# Design review: a nanobody against the toxin RelE

The starting design is a 125-residue nanobody directed at the addiction module toxin RelE from Alphaproteobacteria.

Target sequence: MPWRVRFEERAKKDMKRIGSVDRERIARFIRDRIVNRSDPREIGEALAGPFSGYWKYRIGDYRIIAAIEDEVVTVVVVRIGNRREVYR

Starting nanobody: QVQLVESGGGLVQAGGSLRLACIASGRTGGIHAMAWFRQAPGKEREFVAAINWLGGDTYYGESVKGRFTISRDNAKNTVYLQMNRLKPEDTAVYFCAAQKRYSSRVERPSVYDFWGQGTQVTVSS

Structure prediction before any mutation:
Amino acid sequence: MPWRVRFEERAKKDMKRIGSVDRERIARFIRDRIVNRSDPREIGEALAGPFSGYWKYRIGDYRIIAAIEDEVVTVVVVRIGNRREVYR
Amino acid sequence: QVQLVESGGGLVQAGGSLRLACIASGRTGGIHAMAWFRQAPGKEREFVAAINWLGGDTYYGESVKGRFTISRDNAKNTVYLQMNRLKPEDTAVYFCAAQKRYSSRVERPSVYDFWGQGTQVTVSS
């Protein structure tokens, strides 16, 4: 059962601020490491407190914040950036 | 565990403007989105607008696009609905709603766990 990926509009804006090499690196990580498995949570960190219900993934200096919609088998990318930027 | 209180409703002439506010209190951590719905007498509850809490993306019902603007102040746990160019058809009770479980289907009432009591908006012709 292949997981789909969707980007929220803010995450699309986040990606535009990232250079093309890093955008490709991030896209490969999402495709090959996050959604290419039975459970995308396996390599993620569940967030708590005000960000409860979101998941974080780390790629070098970048962080991906995602929500996971099991009902539609979709990983929804909400933010991408360094550790300070993704919580704003 | 989350309480939502709407304010800003009232009577206004067609073409006028109103600004609604909804203040969330209690255990507000983990809210993923907040929304406005409305219900006129004898009609089903209609989606008006929603805003995602973390990224701030906004969504609008077709009947209000271009006239209404949803916004948020995370520090005050408050969401606003700016309603411009009001029409008699906008007359309804407006409800604030909040969800703690992420769903992309922001227009569906069933994805919202907490609801306010509503505020009346009446637009006279």

Residues are numbered sequentially along each chain, not by an antibody scheme. All structures and binding effects here come from computation, and none has been measured.

All three CDR loops meet the target. In CDR1, H32 lies against target G53 and Y54, hydrogen bonding to Y54 and the S52 backbone. In CDR2, L54 rests on a largely hydrophobic patch formed by target F51, Y54, I65, V78, R79 and Y87. Binder N52 hydrogen bonds to target E8, while G55 and D57 bond to the stretch just after it, leaving D57 near the like charge of E8. In CDR3, Y102 lies across target A67, E69 and V76 and hydrogen bonds to R6 and E8, and S104 bonds to target E69.

## 1. G30H

Against the target, the G30H mutant is predicted to perform worse than the starting design. Binder G30 only grazes the target's G49–S52 loop, whereas histidine leans on S52 and hydrogen bonds to it. These added contacts do not explain the loss, and glycine stays.

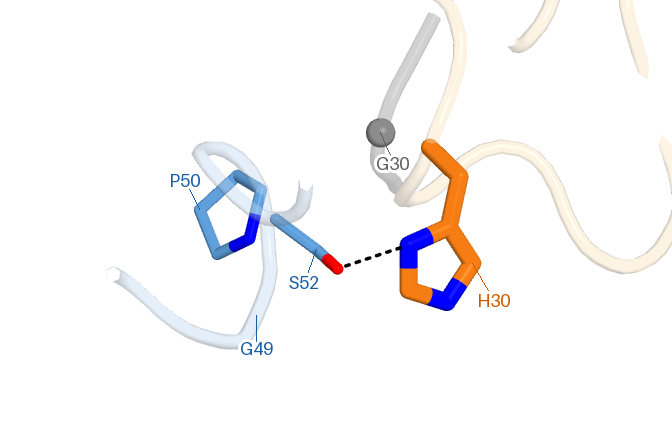
G30H near target G49, P50 and S52, with the old side chain in gray, the new in orange and target residues in blue. These views use one predicted model apiece and draw its polar contacts as dashes; a bond that most other predictions lack is treated as absent in the text.

## 2. N52R

Should the binder carry N52R, its predicted affinity will rise. The asparagine's hydrogen bond to target E8 becomes a salt bridge, with arginine also lying against the glutamate. A positive charge plausibly suits this spot, where E8 and binder D57 put negative charges close together. N52R is carried forward.

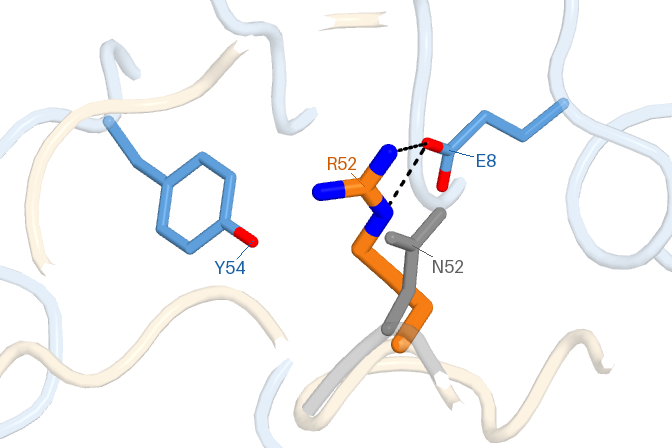
N52R with target E8 and Y54.

## 3. H32Q/G55D/Y102W

When H32Q/G55D/Y102W is introduced into the best design so far, predicted binding is greatly weakened. The replacements disturb all three loops: the ring on target Y54, the glycine beside target R10 and the tyrosine bonded to target R6 and E8. No reliable pose emerges to show which matters most, and all are dropped.

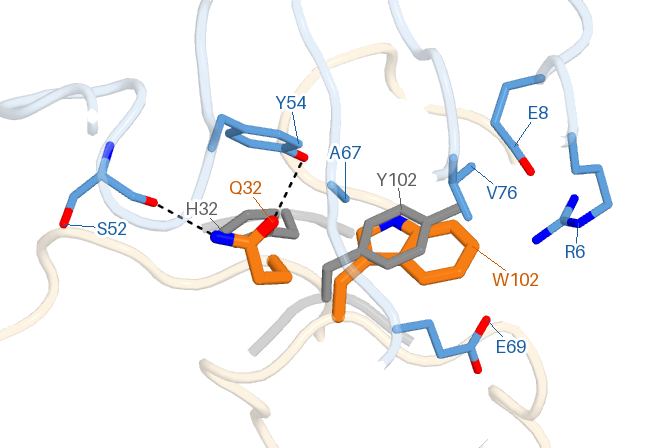
Y102W and H32Q with target R6, E8, S52, Y54, A67, E69 and V76.

## 4. R52T/D57T

Computed binding strength for R52T/D57T seems far lower than for the best design so far. Both threonines hardly reach the target, so the salt bridge to target E8 and the hydrogen bonds to its E9–R10 backbone disappear. Removing the repulsion between binder D57 and E8 apparently cannot compensate, and neither replacement is kept.

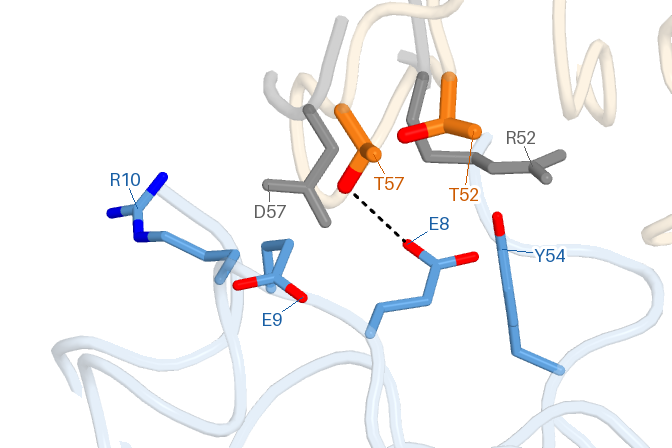
D57T and R52T with target E8, E9, R10 and Y54.

## 5. H32Y/G55F/S104F

For H32Y/G55F/S104F, the predicted effect on binding is favorable. Binder Y32 stays against target G53 and Y54, now bonding to the G53 backbone. F55 adds a ring against target R10, F51, R79 and R88. F104 gives up serine's side-chain bond to target E69, keeps the backbone bond, and covers R6, E8 and V76.

The pose shifts: binder L54 leaves target V78 and R79, binder D57 and R101 form salt bridges with target R10 and E71, and binder S103 bonds to E69. Greater buried surface may explain the gain, though no single replacement can be credited. All three are carried forward.

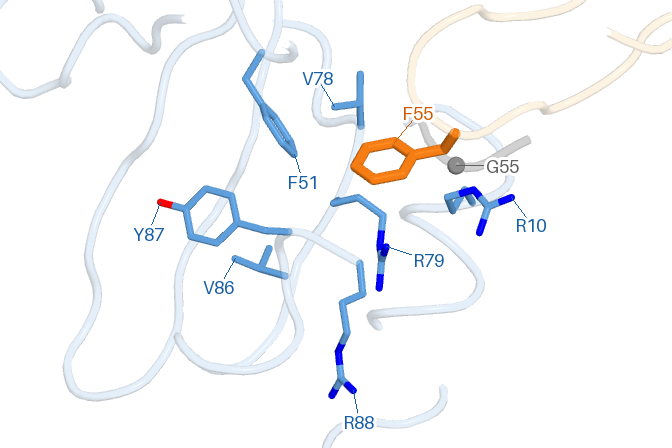
G55F with target R10, F51, V78, R79, V86, Y87 and R88.

## 6. Y102F/F104Y

The Y102F/F104Y mutant is expected to perform worse than the best design so far. In effect, a hydroxyl moves between rings. F102 still covers target A67 and V76 but cannot hydrogen bond to E8, while Y104 gains a bond to target R6 and stops resting on E8. Weaker engagement of E8 may be the cost, and the pair is dropped.

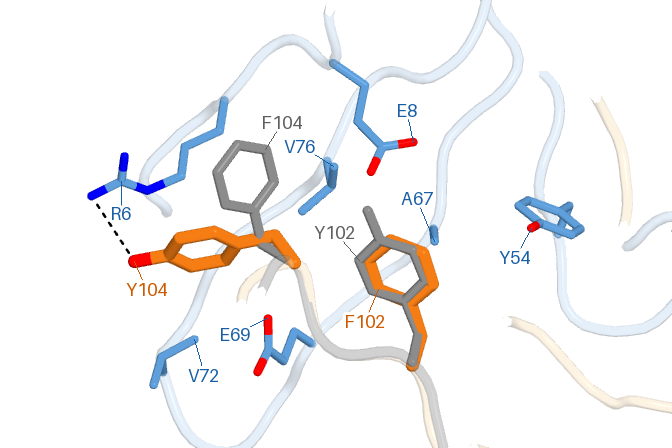
F104Y and Y102F with target R6, E8, Y54, A67, E69 and V76.

## 7. L54V/D57W/Y102L

With L54V/D57W/Y102L, predicted affinity falls sharply. In a shifted pose, V54 sits on target P50 and F51, W57 trades the salt bridge with target R10 for packing on R10, V78 and R79, and L102 loses the hydrogen bond to target E8. Binder R52 also loses its bridge to E8. Nonpolar contact seems a poor substitute for these polar links, and the mutant is set aside.

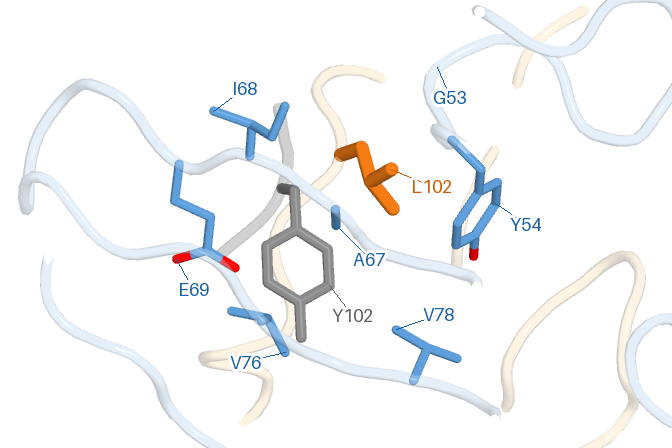
Y102L with target G53, Y54, A67, E69, V76 and V78.

## 8. L54I/F55Y/Y102R

Introducing L54I/F55Y/Y102R into the best design so far greatly weakens modelled binding. Both binder residues on target F51 change, and a charged chain replaces the ring over target A67 and V76. Arginine may suit that nonpolar surface badly, but without a dependable pose this is conjecture. None is retained.

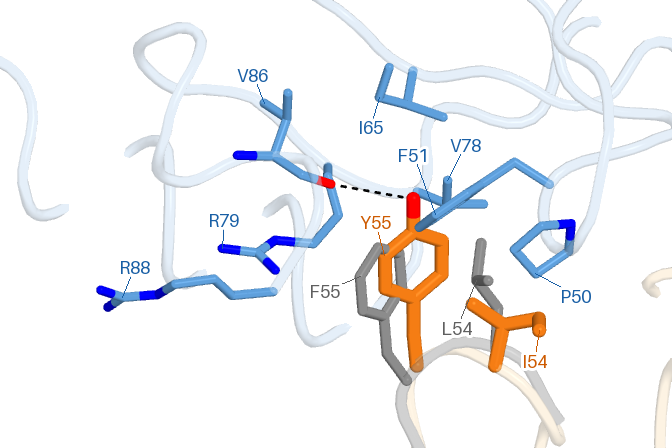
F55Y and L54I with target P50, F51, I65, V78, R79 and R88.

## 9. L54V/R105N

Predicted binding strength for L54V/R105N is higher than for the best design so far. Valine keeps leucine's contacts with target F51 and Y54, and binder position 105 makes no lasting contact before or after. The notable change is next door, where binder F55 leaves target R10 and R88 and gains Y54, I65 and Y87. The smaller valine may let the ring settle into the hydrophobic patch, although a contribution from R105N cannot be excluded. Both are carried forward.

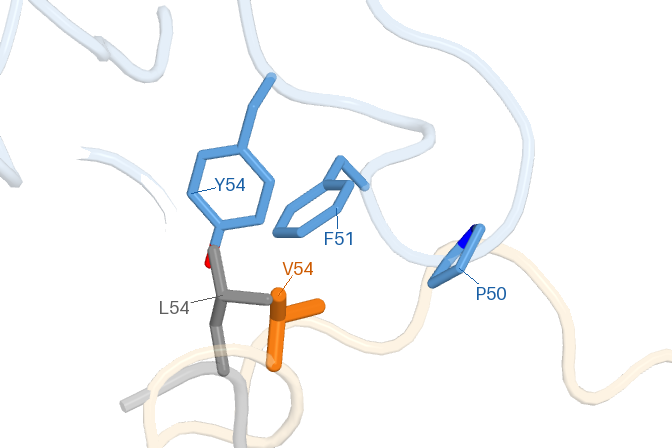
L54V with target P50, F51 and Y54.

## 10. R52H/D57Q

The computed verdict on R52H/D57Q is strongly unfavorable. In the best design so far, binder R52 pairs with target E8 and binder D57 now pairs with target R79. Histidine manages a hydrogen bond and packing with E8, and glutamine only brushes target R10. Losing both salt bridges is the likely cause, and the charged residues stay.

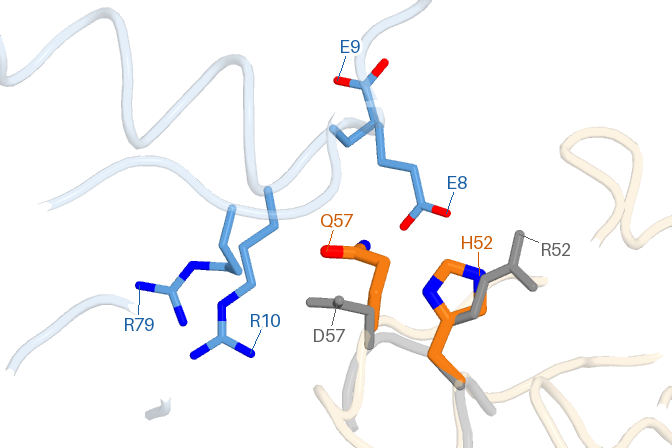
D57Q and R52H with target E8, E9, R10 and R79.

## 11. D57T/F104S

D57T/F104S is predicted to perform far worse than the best design so far. Threonine gives up the salt bridge to target R79. Serine hydrogen bonds to target R6 and E69, but the ring's cover over R6, E8 and V76 is gone, and binder F55 loses target Y87. Any of these losses could contribute, and the mutant is dropped.

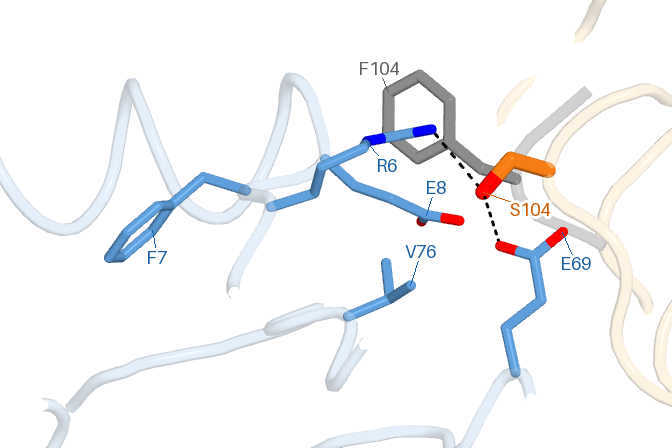
F104S with target R6, F7, E8, E69 and V76.

## 12. R52G/Y102F

Should the binder carry R52G/Y102F, its expected affinity will fall steeply. The replacements remove both the charge and the hydroxyl that hold target E8. The model finds no trustworthy pose, so the importance of E8 remains an inference. Neither is kept.

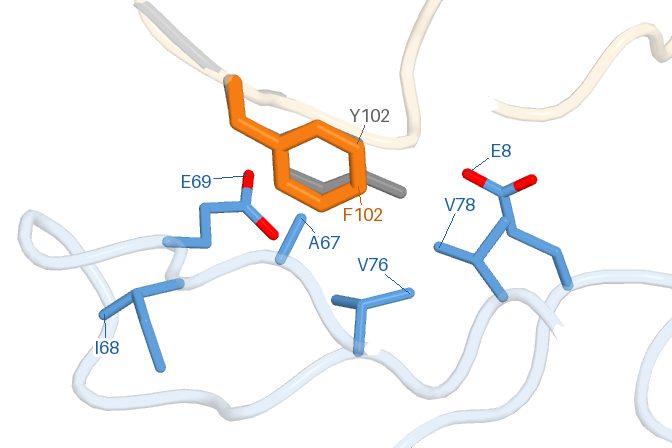
Y102F, laid onto the earlier design's pose, with target E8, A67, E69, V76 and V78.

## 13. Y32P/R52H

When Y32P/R52H enters the best design so far, predicted binding is much weaker. Proline removes the ring that lies on target G53 and Y54 and may distort CDR1, while histidine is a shorter, mostly neutral partner for target E8. The pose is too uncertain to separate these effects, and both are discarded.

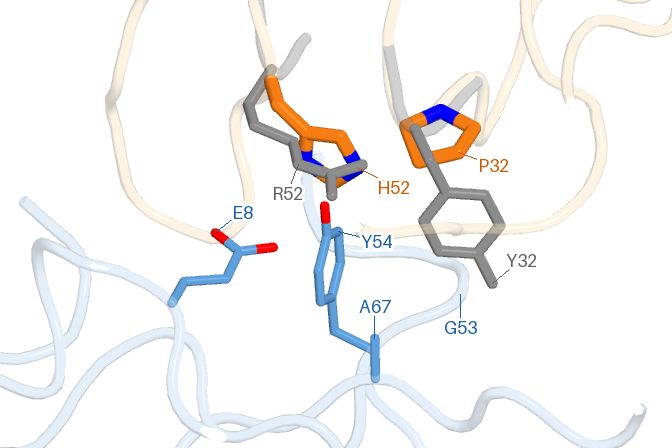
Y32P and R52H, laid onto the earlier design's pose, with target E8, G53, Y54 and A67.

## 14. R52A/V54L/F55G

Modelled binding strength for R52A/V54L/F55G is far below that of the best design so far. With the ring at 55 gone, L54 again spreads over target F51, Y54, I65, V78 and R79, much as at the start. Alanine scarcely reaches target E8, however, and the salt bridges to target R79 and E71 also vanish. Refilling the patch with leucine appears insufficient, and the mutant is dropped.

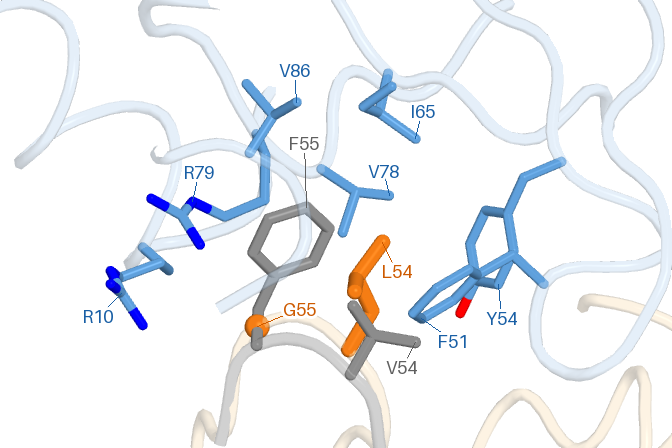
F55G and V54L, with the old binder laid onto the new pose, near target R10, F51, Y54, I65, V78 and R79.

## 15. Y32N/Q99G/F104S

The predicted effect of Y32N/Q99G/F104S on binding is strongly unfavorable. N32 hydrogen bonds to target Y54 and S104 to target R6 and E69, but both lose the packing their rings supplied. Binder position 99 has no stable contact either way. The bridges to target R79 and E71 break too, suggesting a looser fit overall. None is kept.

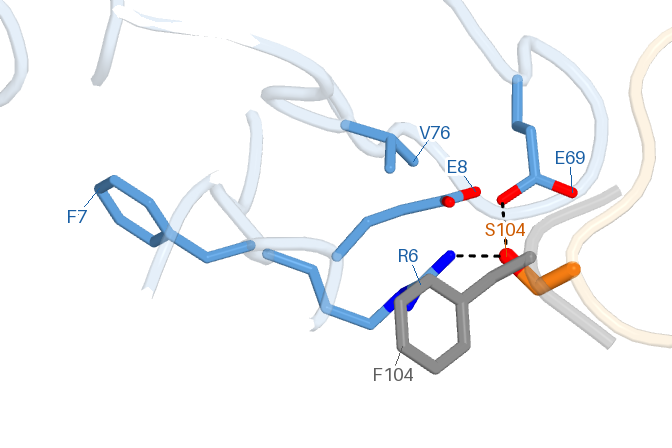
F104S with target R6, F7, E8, E69 and V76.

## 16. G30A/S103A

The G30A/S103A mutant is predicted to perform on par with the best design so far. Binder position 30 still only skims the target near S52. A103 loses serine's hydrogen bond to target E69, which suggests that this bond is dispensable. With no clear gain, neither is adopted.

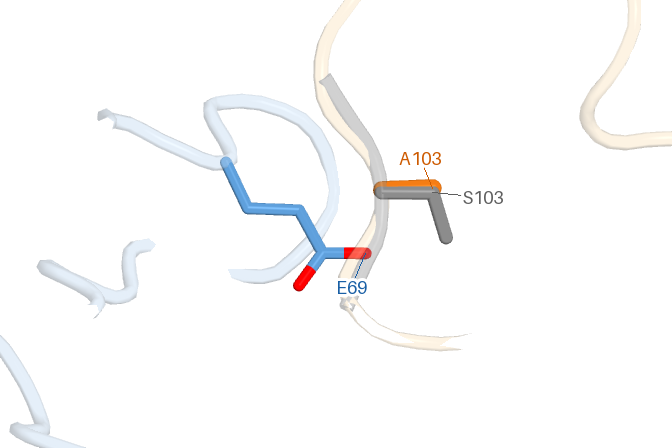
S103A with target E69.

## 17. Y102W

With Y102W alone, predicted affinity drops sharply. Tryptophan touches more of the target, adding E8, Y54 and V78 to the packing on A67, E69 and V76. Yet the hydrogen bond to E8 is lost, as are the bonds from binder S103 and the F104 backbone to E69. The larger ring probably displaces this part of CDR3, and tyrosine stays.

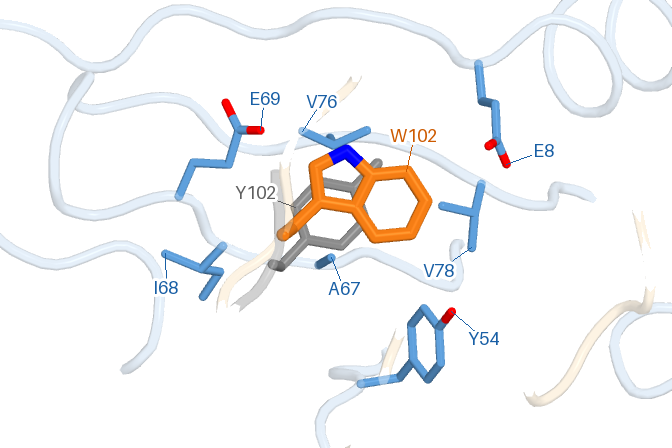
Y102W with target E8, Y54, A67, E69, V76 and V78.

## 18. R101Q/F104S

Introducing R101Q/F104S into the best design so far weakens predicted binding. Glutamine loses the salt bridge to target E71, and serine again exchanges ring packing for hydrogen bonds to target R6 and E69. Binder D57 also loses its bridge to target R79. The shares of the two replacements are unresolved, and neither is kept.

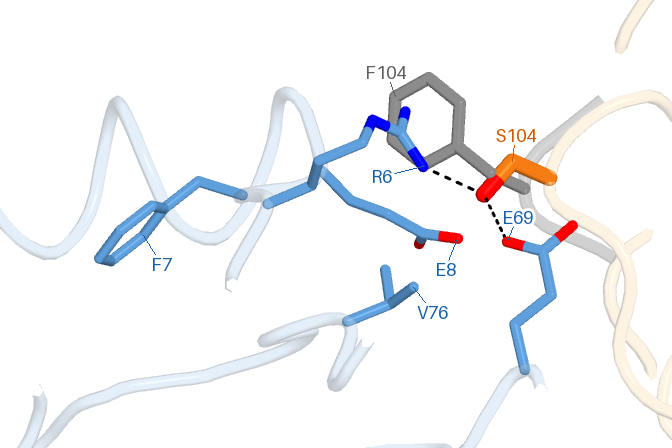
F104S with target R6, F7, E8, E69 and V76.

## The resulting design and what RelE favors

The best design overall is mutant 9, carrying H32Y/N52R/L54V/G55F/S104F/R105N. It is predicted to bind far better than the start, and its interface is modelled with confidence.

Final nanobody: QVQLVESGGGLVQAGGSLRLACIASGRTGGIYAMAWFRQAPGKEREFVAAIRWVFGDTYYGESVKGRFTISRDNAKNTVYLQMNRLKPEDTAVYFCAAQKRYSFNVERPSVYDFWGQGTQVTVSS

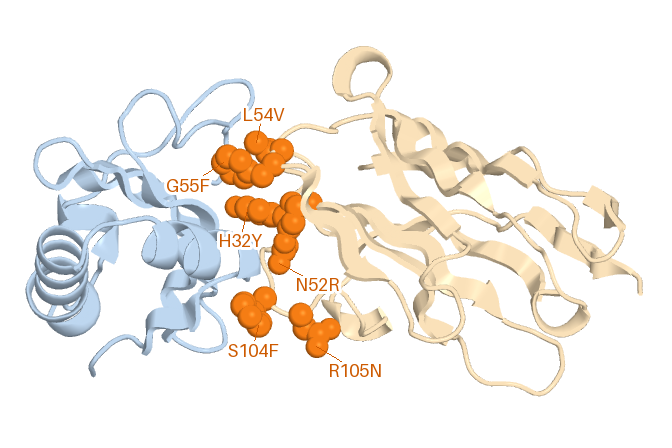
The whole final complex, with the target in pale blue, the binder in pale orange and side chains that differ from the start as orange spheres.

The predictions favor holding target E8 with a long positive side chain at binder 52 and a tyrosine hydroxyl at 102, whose ring also covers target A67 and V76. These positions have the clearest support: N52R helps on its own, Y102W hurts on its own, and every mutant replacing R52 or Y102 fares worse.

Evidence elsewhere comes from combined replacements. It favors phenylalanine at binder 55, beside a small valine at 54, on the hydrophobic patch around target F51, Y54, I65 and V78. It also favors tyrosine at 32 against target G53 and Y54, and phenylalanine at 104 over target R6, E8 and V76. Aspartate at 57 seems worth keeping for target R79 despite the nearby E8, as does, more tentatively, arginine at 101 for target E71.

Binder positions 30 and 103 appear to tolerate alanine. The predictions argue against histidine at 30, tryptophan at 102, giving up the charges at 52 and 57, and trading the rings at 32 and 104 for small polar side chains, even when these make new hydrogen bonds.